Designing a nanobody against the Kosakonia OspG kinase domain-containing protein

The target, possibly one domain of the full protein: MYAYKKPAQPTTPSARQEPEEEAPARKHSVLRRAFERIISPFRRRSSQAKSGAGSDAHERYRKTENLIATGSIGSVYHYDDEYVMKDYSGIVDPDRKGRLRSAMNNAAAFNRLYGAGSANVMMRKTANPLQKAVSVKLRRISGASLADILAQGNIGLAEKAVARYAKGDVATQLAKKLELAGVDHNDINLGNILYDPQTDSFSLIDFDDSHLNPPGVPLNEFMVEELVRKINYYFRTFTREVNALKQA

The starting binder, a 122-residue nanobody: QVQLAESGGGLVQAGGSLRLSCAASGRTSDITAMGWFRQAPGKERDFVAGIRLADGRTYYADSVKGRFTITRDNYKNTLYLQMDSLKPEDTAVYYCKGFVEDEDPGTPSSVWGQGTLVTVSS

The site centres on a target helix running through Glu221 to Tyr233, where hydrophobic Phe222 and Met223 sit among charged side chains. The binder covers that pair with framework Phe37 and Phe47 and CDR3 Phe99. Its CDR2 arginines pair with target Glu225, while CDR3 reaches target Lys230 and Tyr233.

All structures and changes in binding here are computed, not measured. Numbering is sequential along each chain, not by an antibody scheme. Each design is built on and compared with the baseline, meaning the best so far.

1. L53I/P105R/S109Y changes Leu53 in CDR2 and Ser109 in CDR3, neither in steady contact, and CDR3 Pro105, which grazes target Tyr233. The set is predicted to be helpful and becomes the baseline. The binder shifts, but the new residues touch no more than the old, so contacts don't explain the gain.

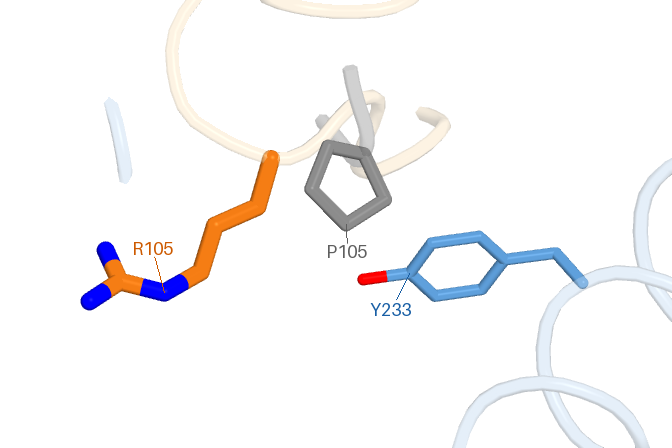
P105R near target Tyr233, with the old side chain gray, the new one orange and target residues blue. Throughout, dashed lines are the polar contacts of just the one model drawn; only those that persist from model to model count as bonds in the text.

2. I51L/T107D/P108Y replaces CDR2 Ile51, which brushes target Phe222, and two CDR3 residues: Thr107, hydrogen-bonded to target Tyr233, and Pro108, resting on target Lys230 and Tyr233. These substitutions are predicted to be helpful and carry forward. Tyr108 lies against target Arg229, Lys230, Tyr233 and Tyr234 and hydrogen-bonds to Glu226, while binder Asp107 bonds to both target tyrosines. A large aromatic ring plausibly covers the helix better than proline, though its contribution isn't isolated.

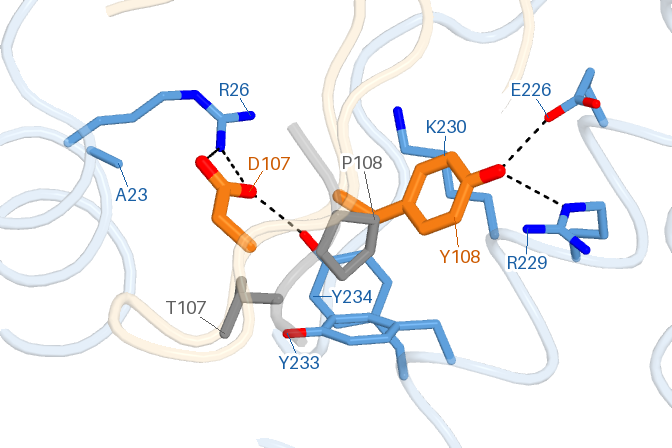
P108Y and T107D with target Glu226, Arg229, Lys230, Tyr233 and Tyr234.

3. T32K/R105K alters CDR1 Thr32, in faint contact with target Glu226, and Arg105, now without a steady partner. The pair is predicted to be harmless but no improvement, so the baseline stays. Lys32 reaches target Arg229, but salt bridges from binder Arg52 to target Glu226 and binder Lys97 to target Asp184 disappear, perhaps cancelling any gain.

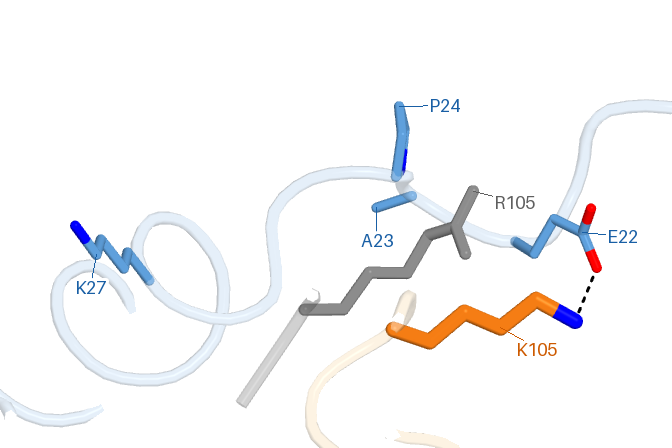
R105K near target Glu22 and Lys27.

4. E101L/Y108I swaps CDR3 Glu101, lying against target Tyr233, and Tyr108, which spans the target helix from Glu226 to Tyr234. This is predicted to be very harmful and is dropped. Leu101 keeps its contact, but Ile108 reaches only target Lys230 and Tyr233, and neighbouring CDR3 hydrogen bonds vanish. Losing tyrosine's broad ring and hydroxyl is the likelier cause.

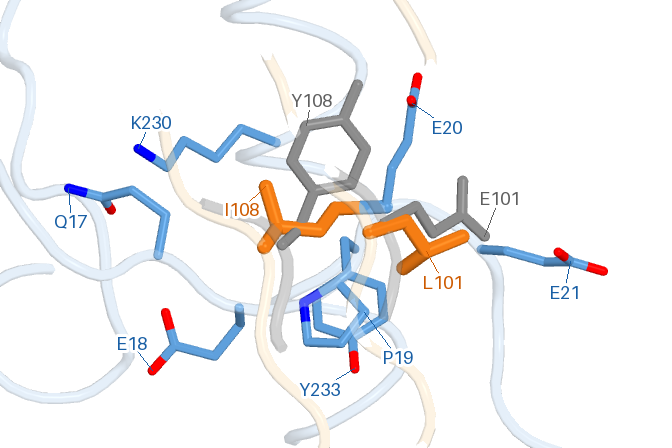
Y108I and E101L with target Lys230, Tyr233 and Gln17 through Glu21.

5. G50L/R105D enlarges CDR2 Gly50, just within reach of target Phe222, and reverses the charge of unpartnered Arg105. The design is predicted to be severely harmful and is discarded. No reliable binding arrangement emerges. Leucine may crowd target Phe222, but the charge reversal could also matter.

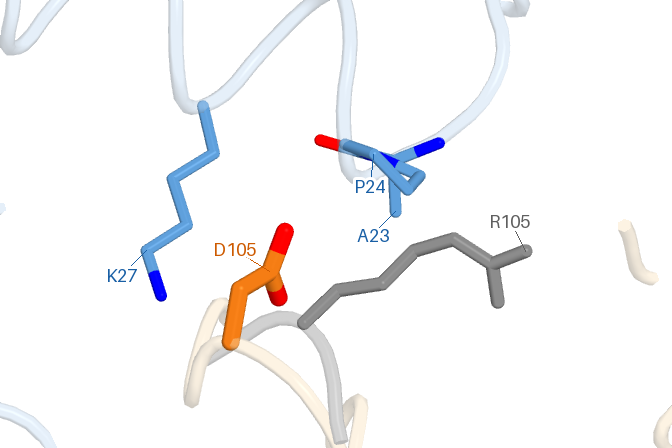
R105D laid onto the baseline pose, near target Ala23, Pro24 and Lys27.

6. M34L/G106S involves only glancing contacts: CDR1 Met34 with target Phe222, and CDR3 Gly106 with target Tyr233 and Tyr234. Predicted binding is about unchanged, making the substitutions harmless, and neither is kept. Both new residues remain peripheral, with Ser106 also skimming target Thr237, which probably explains the lack of effect.

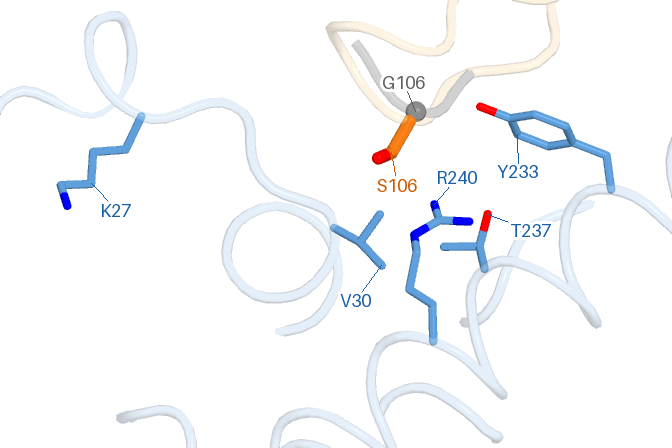
G106S near target Tyr233, Thr237 and Arg240.

7. G35V/E101L changes CDR1 Gly35, which grazes target Phe222, and Glu101, which rests on target Tyr233. The combination is predicted to be helpful and is the new baseline. Val35 and binder Arg52 now press against target Phe222, binder Phe47 gains target Met223, and Leu101 stays on target Tyr233. Better hydrophobic packing seems to outweigh binder Tyr59's lost hydrogen bond to target Glu225. Leu101's presence here also points to Y108I as the trouble in design 4.

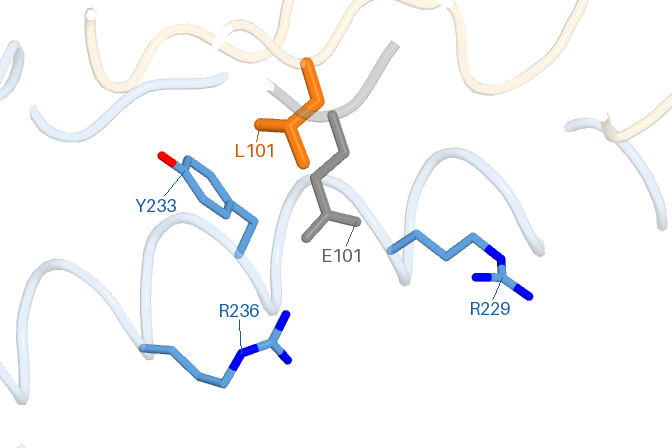
E101L with target Arg229, Tyr233 and Arg236.

8. T32H/R105L/S110Q replaces Thr32 and Arg105, both currently without steady contacts, and CDR3 Ser110, hydrogen-bonded to target Lys230. Together they are predicted to be strongly harmful, and the baseline stands. His32 brushes target Glu226, Leu105 meets target Arg26 and Lys27, and Gln110 trades the hydrogen bond for contact with target Asn186. These contacts don't readily explain so large a loss.

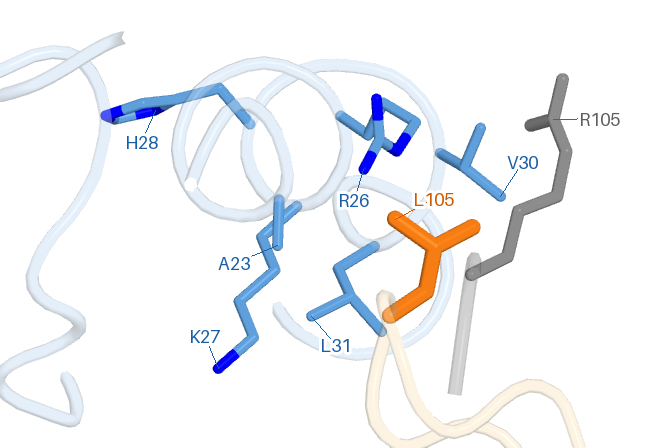
R105L near target Arg26, Lys27 and Val30.

9. V35F/D104V/Y108T alters Val35 on target Phe222, the unengaged CDR3 Asp104, and Tyr108 on target Lys230, Tyr233 and Tyr234. The change is predicted to be very harmful and isn't kept. The binder can no longer be placed with confidence. Threonine is probably too small to replace the ring, and phenylalanine may overfill position 35.

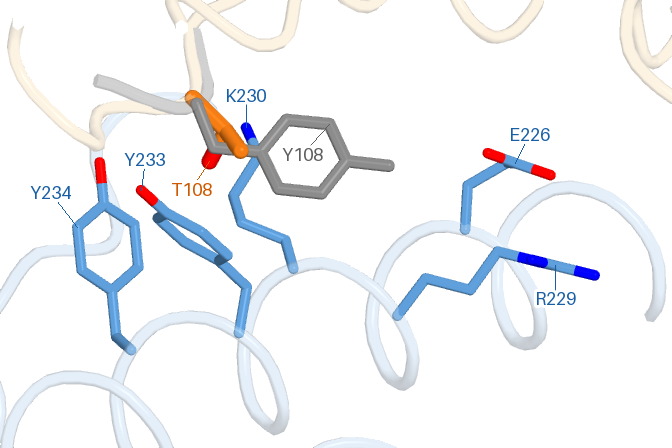
Y108T laid onto the baseline pose, with target Lys230, Tyr233 and Tyr234.

10. R52Y/Y59W changes CDR2, where Arg52 forms salt bridges with target Glu225 and Glu226, and Tyr59 lies along target Asn220, Glu221 and Phe222. The pair is predicted to be highly harmful and is set aside. Tyr52 contacts only target Arg229, Trp59 only target Phe222, and binder Arg57 loses its bridge to target Glu221. Weaker charge pairing with this acidic patch is a likely cause.

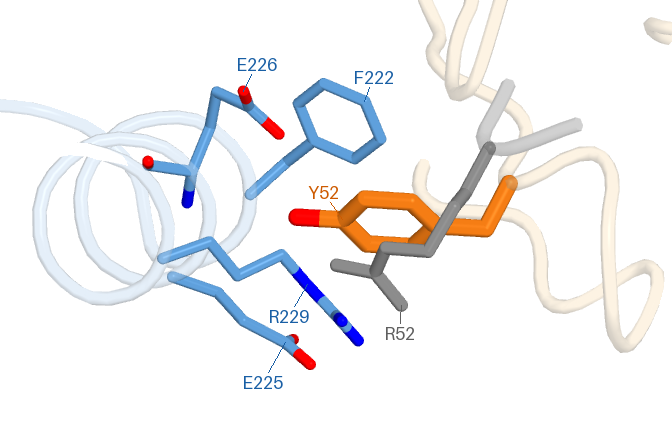
R52Y with target Phe222, Glu225, Glu226 and Arg229.

11. L51I/R52K/R105W restores isoleucine at the fringe of target Phe222, replaces the arginine bridging target Glu225 and Glu226, and changes unpartnered Arg105. It is predicted to be very harmful, leaving the baseline in place. Lys52 keeps the salt bridges and Trp105 finds target Glu18, so the contacts offer no clear explanation. Arginine's flat guanidinium group may fit better at 52, but either other substitution could be responsible.

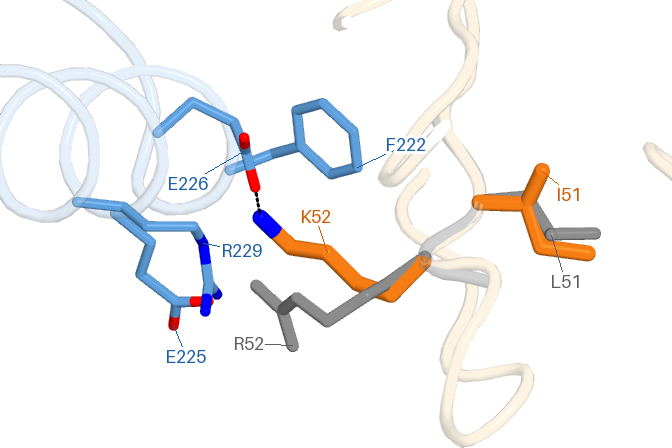
R52K and L51I with target Phe222, Glu225, Glu226 and Arg229.

12. V35I/R57L/F99L changes Val35 on target Phe222, CDR2 Arg57, paired with target Glu221 and Glu225, and Phe99 on target Met223 and Glu226. The set is predicted to be harmless, roughly level with the baseline, and isn't adopted. Ile35 reaches target Phe222 and Met223, Leu57 settles on Phe222, and Leu99 keeps only Glu226. Added hydrophobic contact may offset the lost salt bridges.

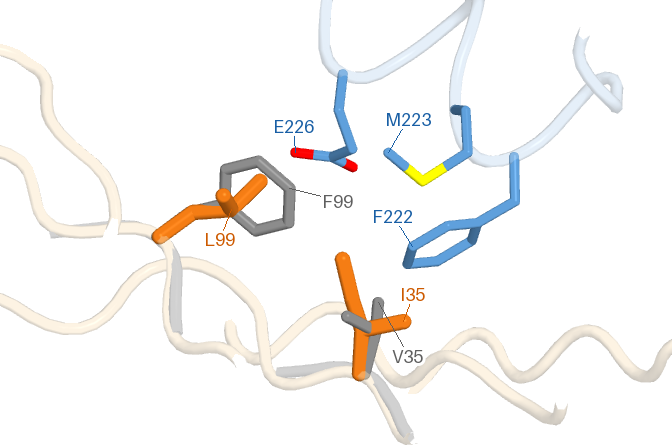
V35I and F99L with target Phe222, Met223 and Glu226.

13. R57K/K97T/R105F replaces Arg57 at target Glu221 and Glu225, unpartnered Arg105, and CDR3 Lys97, which holds a target loop through a salt bridge to Asp184 and a hydrogen bond to Asn186. This is predicted to be strongly harmful and is rejected. Lys57 preserves its bridges, while Thr97 and Phe105 make no lasting contact. Releasing the loop is the most visible suspect.

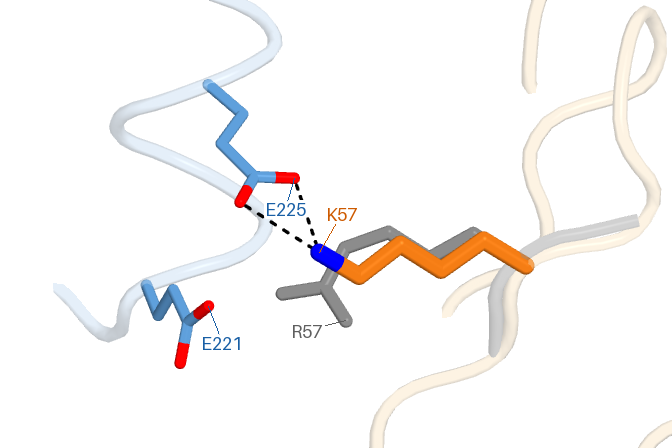
R57K with target Glu221 and Glu225.

14. G50T/Y59K/Y108L alters Gly50 beside target Phe222, Tyr59 along target Asn220 to Phe222, and Tyr108 on target Lys230, Tyr233 and Tyr234. The substitutions are predicted to be severely harmful, and none is retained. There is no dependable pose to inspect. Removing aromatic packing at both ends of the site while filling the space at 50 could account for that.

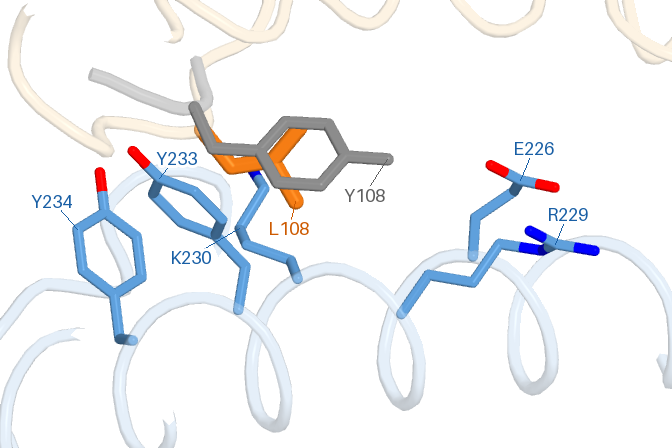
Y108L laid onto the baseline pose, with target Lys230, Tyr233 and Tyr234.

15. A33N/L51I/D107M changes light contacts: CDR1 Ala33 with target Phe222 and Glu226, Leu51 with target Phe222, and Asp107 with target Tyr233 and Tyr234. The design is predicted to be very harmful and is dropped. Asn33 meets target Phe222 and hydrogen-bonds to Glu226, while Met107 reaches target Thr11. The cause is unclear from these contacts, a reminder that adding some need not improve predicted binding.

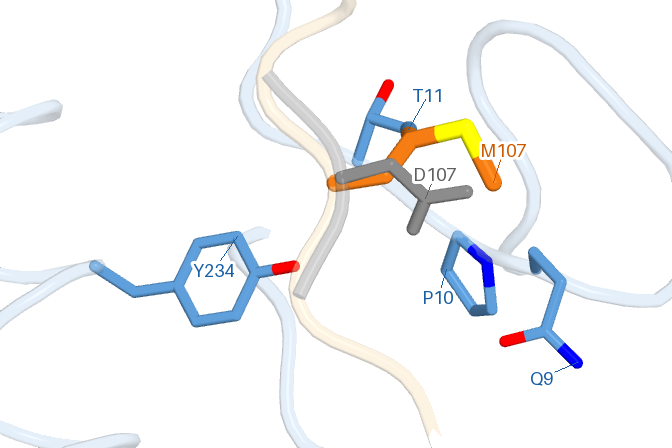
D107M near target Pro10, Thr11 and Tyr234.

16. F99I/E103Q/S110V stays within CDR3, where Phe99 rests on target Met223 and Glu226, Glu103 grazes target Tyr233, and Ser110 hydrogen-bonds to target Lys230. It is predicted to be helpful and becomes the baseline. Ile99 lies against target Glu226 and Lys230, Val110 meets target Asn186, and Gln103 has no steady partner. The backbones of binder Arg45 and Gly106 gain hydrogen bonds to target His211 and Tyr233 respectively, although binder Val35 and Phe37 lose packing. Compact branched side chains may seat the loop better. Reaching target Asn186 is apparently not enough, since Gln110 does so in design 8.

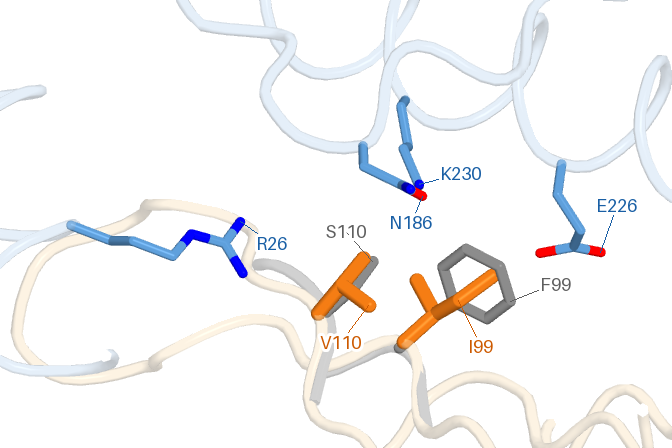
F99I and S110V with target Arg26, Asn186, Glu226 and Lys230.

Design 16 is the best overall, with a confidently modelled interface and far better predicted binding than the start. It carries G35V/I51L/L53I/F99I/E101L/E103Q/P105R/T107D/P108Y/S109Y/S110V.

Its sequence: QVQLAESGGGLVQAGGSLRLSCAASGRTSDITAMVWFRQAPGKERDFVAGLRIADGRTYYADSVKGRFTITRDNYKNTLYLQMDSLKPEDTAVYYCKGIVLDQDRGDYYVVWGQGTLVTVSS

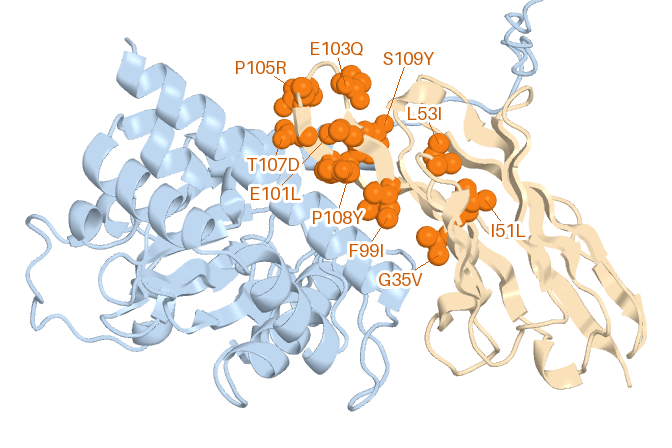
The final complex, with the target pale blue, the binder pale orange and side chains that differ from the start as orange spheres.

The predictions favor a binder that covers both ends of the target's helical site and holds the nearby loops. At one end, aromatic Phe47 and Tyr59 cover target Phe222, with glycine at 50 and valine or isoleucine at 35. At the other, Tyr108 spreads over target Lys230, Tyr233 and Tyr234, supported by aliphatic residues at binder positions 99, 101 and 110. Positive side chains meet the target's acids: Arg52 at Glu225 and Glu226, Lys97 at Asp184, and the seemingly more replaceable Arg57 at Glu221 and Glu225.

The predictions disfavor designs that enlarge Gly50, put phenylalanine at 35, shrink Tyr108, or replace Arg52, Tyr59 or Lys97. Designs that revert Leu51 or remove the positive charge at 105 also fare much worse, despite little direct contact there. Every substitution comes with others, so these single-position preferences remain inferences.